Q: The target is the copper chaperone PCu(A)C, with this sequence: MKISHCTFLFLLSVFFMGANAHAEHNCARDAFAFASLKGVAHGAAFMTLHNPTKHEWNITKVTSDRAARTELHDHEHNAQGVMRMVHLKQLTIPAGASVSLAPSGKHVMLFDVKTPLVAGESFTVVFSDNNHIVCTVPITVRDR

The starting minibinder is: MKTYRFIFEYDKDNPRLKQLFINLMRYLYFKMSKKFGKNLTVEAKPIKIGGKKYLVITVTEDD

Modelled complex:
């Protein structure tokens, strides 16, 4: 009776194929946003982005299901104590490299958040290299 | 090119002051960008005049 051995291996293959379908979205860690302040319609999201691929990313677009408009912003600080904040039109992440988006640095700016962000909620931020999505990030909202 | 200037007096250096300034810059970027529908540069410079401390925030429309 030899049917069970071949059938068993086939079923295991199908099971592992389903599990592997999600491994390639592991492109961010420590992703969070702060809960909204009363009457404040903007927000910011933070994370460590990681490019696990063999190809450079040139991120030119960021979107979110939670905001009407979403932008990458840079925050800079010079030796004279001058601080500067701008819309970052492109973020380049070399193959295998990571970039920190932090409260005092580069960040995702959320414009006209559709409903106030409440601690414990989740929403999504999507990064694209032109028209190609490279990273989809679940954001956890936490207390300030 | 349009430039807008905001001046804020503050009393005391503290370890949270940098984050307060960053939050204020984000707020002004949001409010001014919504009003004018353009990309902006927000620049903040702490200065001291006559023993008083000021944060001068300059908002410039990108062309």
């Amino acid at each position: 009776m030899k049917i069970s051995h071949c059938t068993f291996l086939f079923l295991l293959s199908v099971f592992f194929m389903g599990a592997n379908a999600h491994a390639e979205h592991n492109c961010a860690r420590d992703a969070f946003a702060f809960a909204s302040l009363k009457g404040v319609a903007h927000g910011a999201a933070f994370m460590t982005l990681h490019n696990p691929t063999k190809h450079e990313w040139n991120i030119t677009k960021v979107t979110s299901d939670r905001a009407a408009r979403t932008e990458l912003h840079d925050h800079e600080h010079n030796a004279q104590g001058v601080m500067r904040m701008v819309h970052l039109k492109q973020l380049t992440i070399p193959a295998g490299a990571s970039v920190s988006l932090a409260p005092s640095g580069k960040h995702v700016m959320l414009f006209d958040v559709k409903t106030p962000l409440v601690a414990g909620e989740s929403f999504t931020v999507v990064f694209s290299d032109n028209n190609h999505i490279v990273c989809t990030v679940p954001i956890t909202v936490r207390d300030r | 090119m349009k430039t807008y200037r905001f001046i804020f007096e503050y009393d005391k250096d503290n370890p949270r002051l940098k984050q307060l300034f960053i939050n204020l810059m984000r707020y002004l970027y949001f409010k001014m960008s919504k009003k004018f529908g353009k990309n902006l540069t927000v620049e903040a410079k702490p200065i001291k005049i006559g023993g008083k401390k000021y944060l001068v925030i300059t908002v410039t429309e990108d062309d």

All structures and binding effects discussed here come from computation rather than measurement.

Is my colleague right that the binder mutant Gln19Trp+Arg26Tyr binds more poorly than the starting sequence?

A: Yes, predicted binding is far weaker. On the binder's helix, Arg26 lies against target Ala44, Phe46, Met85 and Met109, and hydrogen-bonds to His107 and the Pro103 backbone. Tyrosine bonds to target His75 and His107 but loses Pro103, Ala44 and Phe46. Binder Trp19 reaches target Arg144, apparently without compensating.

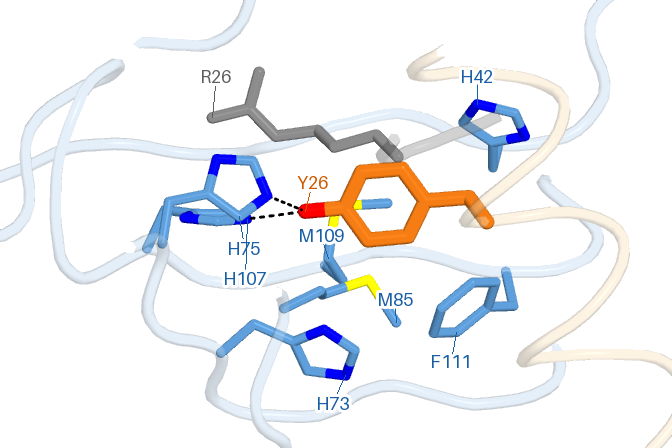
Arg26Tyr, with the old side chain gray, the new one orange, and target residues including His75, His107 and Met109 blue. Each close-up shows one of several predicted models, with close polar atoms joined by dashes; the text goes by what most predictions agree on, which may be fewer bonds.

Q: Would Ile22Asp+Tyr29His be a stronger or a weaker candidate?

A: Much weaker, the prediction suggests, with no reliable placement on the target. In the parent sequence, helix residue Ile22 touches target His75 and Ser104, while binder Tyr29 meets target His73, Val86 and Phe111. Smaller, more polar replacements may suit these surfaces poorly.

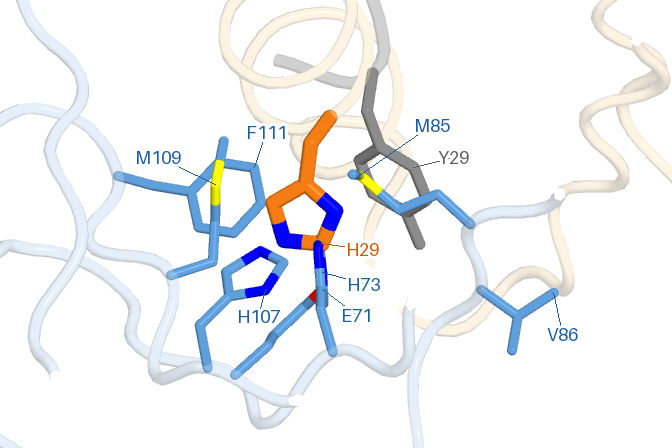
Tyr29His overlaid on the parent sequence's pose, near target His73, Val86 and Phe111.

Q: Does Asn39Leu+Val42Leu+Lys45Phe make the association less stable?

A: Yes, the modelled association is far less stable. In a binder loop, Leu39 touches target His87 and Lys89 but cannot make asparagine's hydrogen bond to His87. On the following binder strand, position 42 keeps its backbone bond to target Met85, and position 45 still meets target Val82. The lost bond may matter, as may the added bulk.

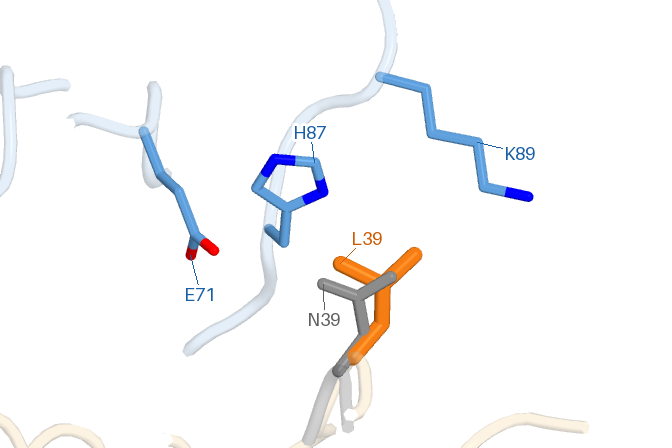
Asn39Leu beside target Glu71, His87 and Lys89.

Q: How does Lys18Arg+Ser33Thr+Lys34Met change affinity?

A: Predicted affinity falls sharply, and the bound arrangement is uncertain. In the parent sequence's helix, Lys18 only grazes target His77, Ser33 hydrogen-bonds to target Arg69, and Lys34 forms a salt bridge with target Asp112. Neutral methionine cannot keep that bridge, which is one possible cause.

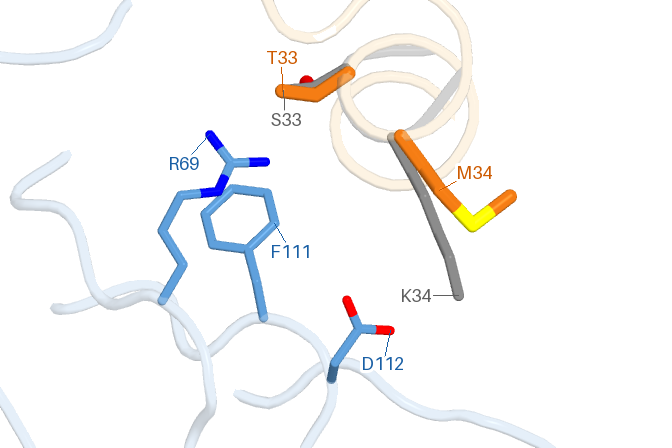
Ser33Thr+Lys34Met overlaid on the parent sequence's pose, with target Arg69, Phe111 and Asp112.

Q: Does Arg26Asn+Leu55Tyr improve recognition of the target?

A: No, computed recognition is much worse, and no dependable complex emerges. Asparagine is probably too short to reproduce binder Arg26's bonds to target Pro103 and His107. Binder Leu55, on another strand, only brushes target Met83, though its replacement could also contribute.

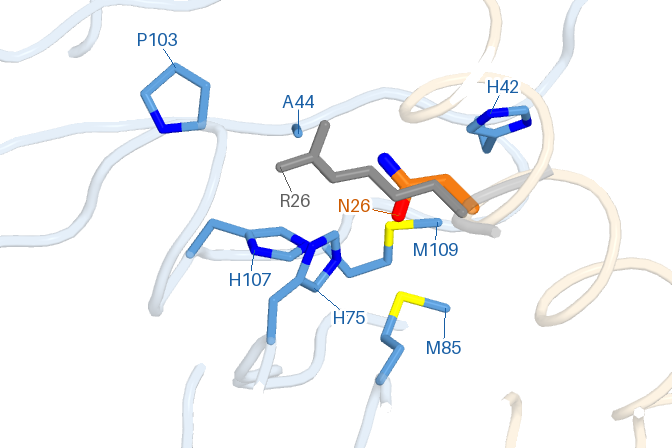
Arg26Asn among target residues including Met85, Pro103 and His107.

Q: My colleague thinks Lys18Leu+Asn39Glu binds more poorly than the parent sequence. Do you agree?

A: Yes, it is predicted to bind more weakly. Binder Leu18 stays at the fringe of the interface. Binder Glu39 keeps the hydrogen bond to target His87 and touches Lys89, but brings negative charge near target Glu71 without gaining a salt bridge, which may be costly.

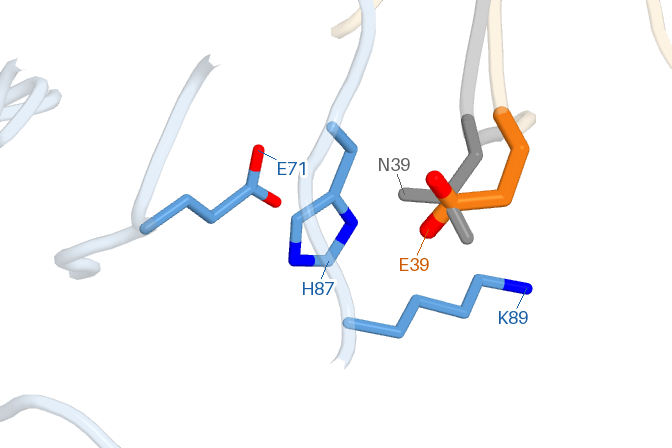
Asn39Glu with target Glu71, His87 and Lys89.

Q: Would Phe30Tyr+Thr41Val make a stronger or a weaker candidate?

A: Stronger, according to the prediction, so both mutations enter the parent sequence. On the binder's helix, Tyr30 keeps the ring's contacts with target Ala41, His42, Phe111 and Asp112, and its hydroxyl adds a hydrogen bond to Asp112. On the binder's strand, Val41 rests against target Arg84 and Val86, as threonine does. Either the new bond or the more hydrophobic strand contact could explain the gain.

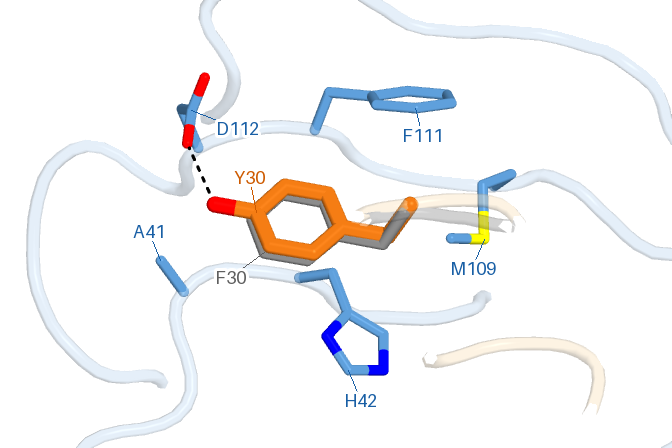
Phe30Tyr beside target Ala41, His42, Phe111 and Asp112.

Q: Does Val41Met+Ala44Leu destabilize the association?

A: Yes, computed stability drops greatly. Binder Met41 still meets target Arg84 and Val86. Binder Leu44 retains the backbone bond to target Met83 but loses alanine's packing against it, and binder Lys18 loses a hydrogen bond to target His77. Larger side chains may fit this paired strand less well.

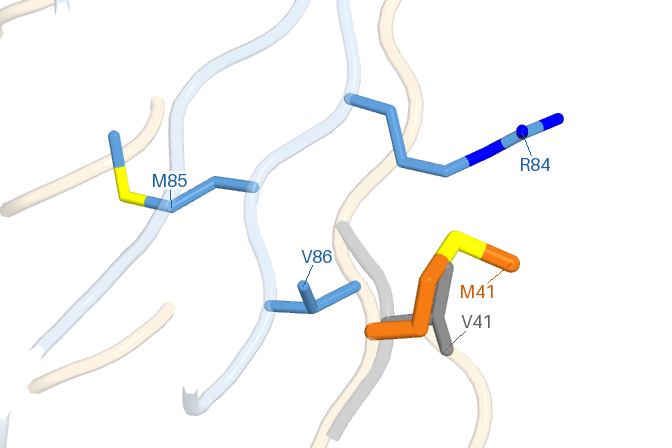
Val41Met against target Arg84, Met85 and Val86.

Q: What does Tyr29Trp+Val42Thr do to affinity?

A: It is expected to lower it considerably. Binder Trp29 adds contacts with target Met85 and His87, and binder Thr42 keeps the backbone bond to Met85. However, binder Asn39 loses its hydrogen bond to target His87, and binder Arg26 and Tyr30 lose some packing. The larger ring may unsettle its neighbors.

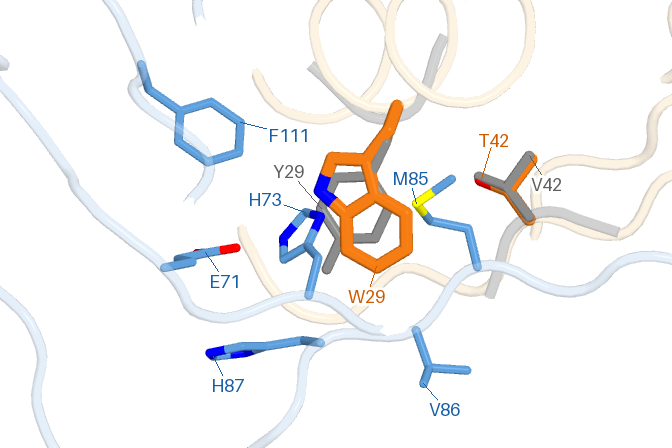
Tyr29Trp+Val42Thr with target His73, Met85, His87 and Phe111.

Q: Does Met25Ala+Arg26Trp confer better recognition?

A: No, predicted recognition worsens greatly, leaving the binder without a trustworthy position. In the parent sequence, helix residue Met25 spans target His75, Met83, Arg84 and Met85. Alanine probably leaves that space unfilled, while rigid tryptophan is unlikely to reproduce binder Arg26's hydrogen bonds.

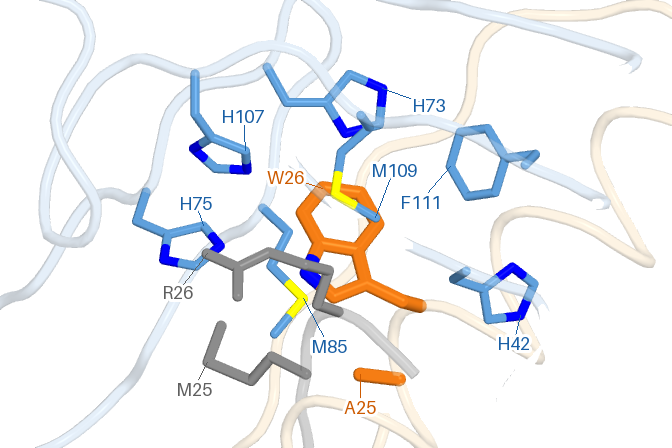
Met25Ala+Arg26Trp near target His75, Met85, His107 and Met109.

Q: Is it true, as my colleague thinks, that Ile22Gly+Asn39Asp binds more poorly?

A: No, predicted binding is comparable, and the parent sequence stays unchanged. Binder Gly22 gives up most of isoleucine's contact with target His75 and Ser104, and binder Arg26 loses its bond to target His107. Binder Asp39, although near target Glu71, keeps the His87 bond and gains a salt bridge to target Lys89. These effects may cancel.

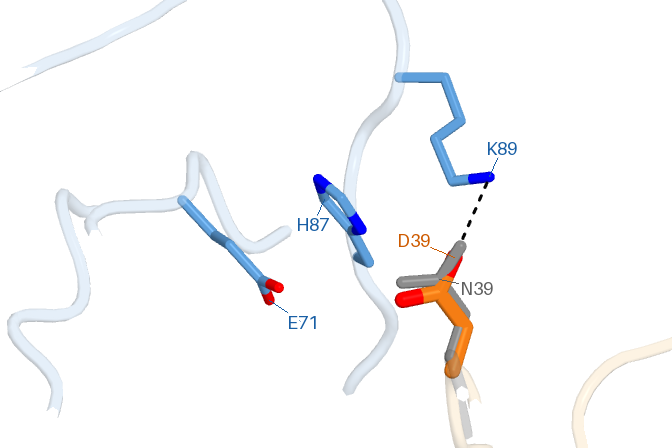
Asn39Asp beside target Glu71, His87 and Lys89.

Q: Is Tyr29His+Asn39Gln+Val42Arg a stronger or a weaker candidate?

A: Far weaker in the prediction, with no settled binding geometry. Histidine may cover target His73, Val86 and Phe111 less well than binder Tyr29 does. The other mutations lengthen the side chain beside target His87 and put a bulky charge on the paired strand, so the cause is unresolved.

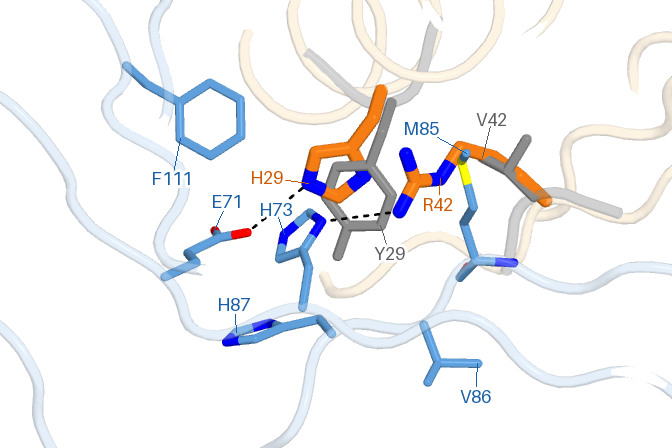
Tyr29His+Val42Arg with target His73, Met85, Val86 and Phe111.

Q: Does Arg26Met+Tyr29Phe make the complex less stable?

A: Yes, the modelled complex is less stable. Binder Met26 preserves packing with target Ala44, Met85, His107 and Met109, but not the hydrogen bonds to Pro103 and His107. Binder Phe29 keeps tyrosine's contacts, while binder Asn39 parts from target His87. Packing alone seems unable to replace the polar interactions.

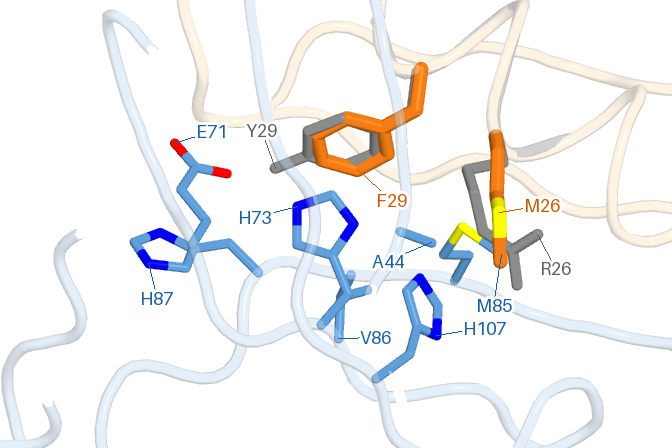
Arg26Met+Tyr29Phe near target Ala44, His73, Met85 and His107.

Q: How does Asn23Glu+Asn39Asp affect affinity?

A: It raises predicted affinity, and both mutations are carried forward. On the binder's helix, Asn23 has no lasting partner, whereas Glu23 forms a salt bridge with target Arg144. Binder Asp39 again bridges to target Lys89 while bonding to His87. Both acids plausibly help by pairing with positive charges, though neither is tested alone.

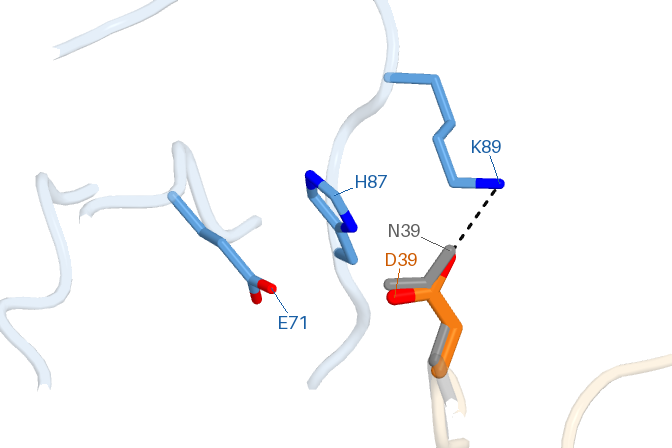
Asn39Asp with target Glu71, His87 and Lys89.

Q: Does Tyr27Thr+Tyr30Met+Asp39Glu improve recognition?

A: No, computed recognition worsens. On the binder's helix, Thr27 scarcely reaches target His42, which tyrosine lies against, and Met30 loses the contact and hydrogen bond with target Asp112. Binder Glu39 loses the bridge to target Lys89 yet remains near Glu71, suggesting that length matters there as well as charge.

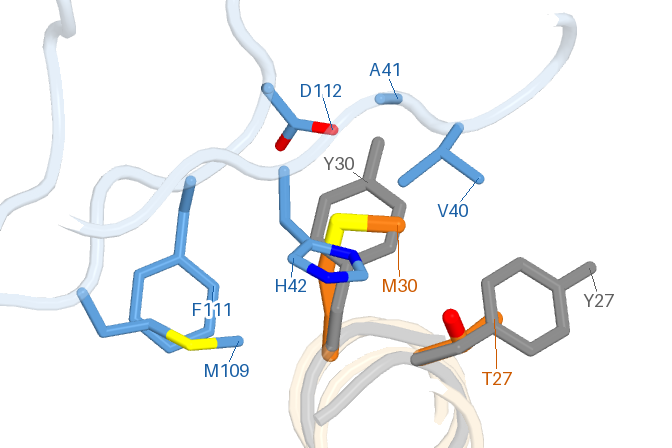
Tyr27Thr+Tyr30Met beside target His42, Phe111 and Asp112.

Q: My colleague expects Leu17Val+Tyr27Lys+Met32Leu to bind more poorly than the parent sequence. What is your opinion?

A: It is predicted to bind more strongly, and it becomes the parent sequence. Binder Lys27 lies against target His42, as tyrosine does, presumably through its long carbon chain. Binder helix positions 17 and 32 make no persistent target contact before or after. The contacts do not explain this gain.

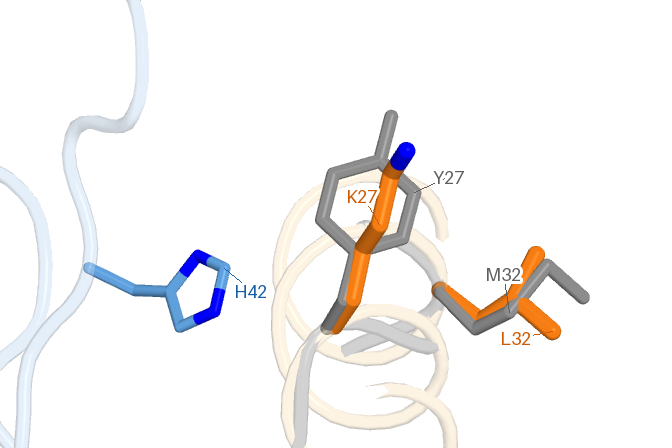
Tyr27Lys+Met32Leu with target His42.

Q: Would Met25Phe+Ser33Glu be a stronger or a weaker candidate?

A: Much weaker, as modelled. Binder Phe25 loses methionine's contact with target Arg84, and binder Phe21 and Tyr29 lose target Met83 and Val86, respectively. Binder Glu33 replaces serine's hydrogen bond to target Arg69 with a salt bridge, but sits near target Glu71. A poorly fitting ring, charge repulsion or both may be responsible.

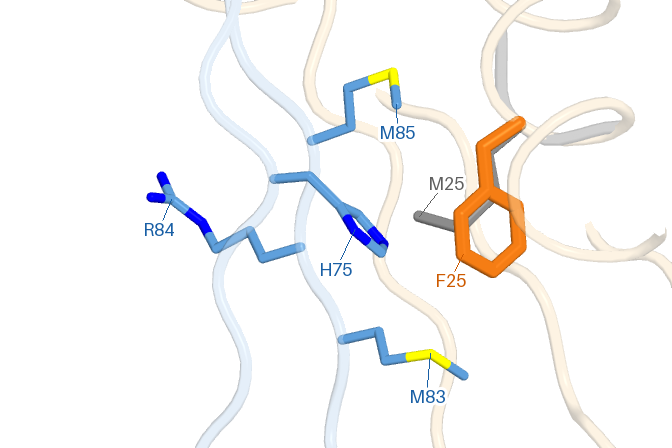
Met25Phe against target His75, Met83, Arg84 and Met85.

Q: Does Ile22Phe+Tyr30Gln make the association less stable?

A: Yes, predicted stability falls steeply. Binder Phe22 adds contacts with target His77 and Met83, while binder Gln30 trades the bond to target Asp112 for bonds to the target backbone at Gly43 and Leu110. Meanwhile, binder Met25 loses target Met85, and binder Arg26 loses its bond to target His107. The new contacts seem to come at the expense of central ones.

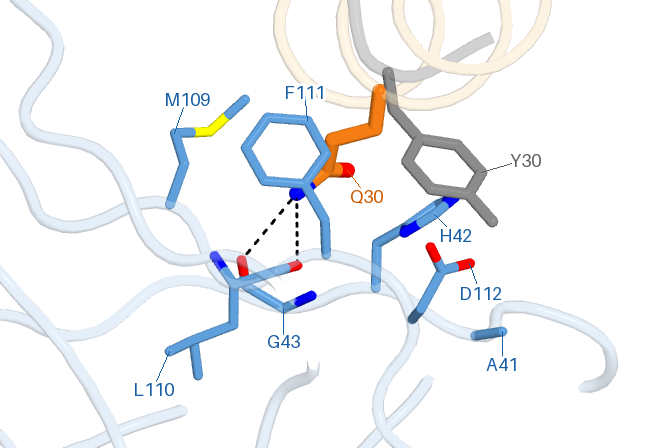
Tyr30Gln among target residues including Gly43, Leu110, Phe111 and Asp112.

Q: Which design is best overall?

A: The one carrying Leu17Val+Asn23Glu+Tyr27Lys+Phe30Tyr+Met32Leu+Asn39Asp+Thr41Val. It is predicted to bind far better than the start, with a confidently modelled interface. Its sequence is: MKTYRFIFEYDKDNPRVKQLFIELMRKLYYKLSKKFGKDLVVEAKPIKIGGKKYLVITVTEDD

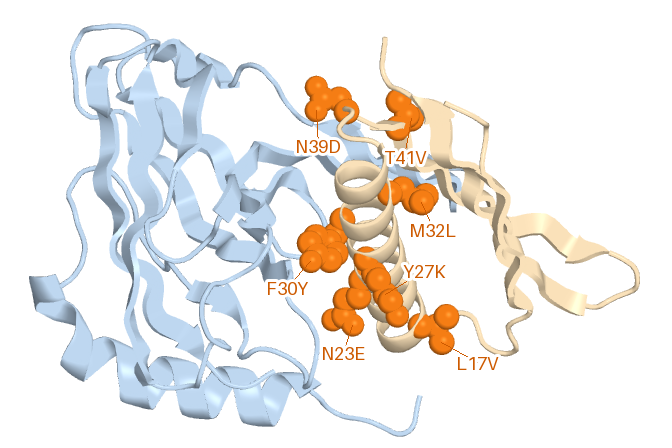
The whole final complex, with the target pale blue, the binder pale orange and side chains that differ from the start as orange spheres.

Q: What does this target want from a binder?

A: The predictions favor a helix with flexible, hydrophobic Met25 against target Met83 and Met85, and long Arg26 hydrogen-bonding to target Pro103 and His107. They favor aromatic rings at binder positions 29 and 30 beside target Phe111, with Tyr30's hydroxyl reaching target Asp112. Alongside, binder Val42 and Ala44 pair their backbones with target Met85 and Met83, and compact side chains appear preferable there and at binder position 41.

Around this core, the favored design matches charges: binder Glu23 with target Arg144, binder Lys34 with target Asp112, and binder Asp39 with target Lys89. The predictions discourage replacing binder Met25, Arg26 or Tyr29, enlarging the strand's small residues, or placing glutamate near target Glu71. Because every mutant combines several mutations, these preferences for individual positions remain inferences.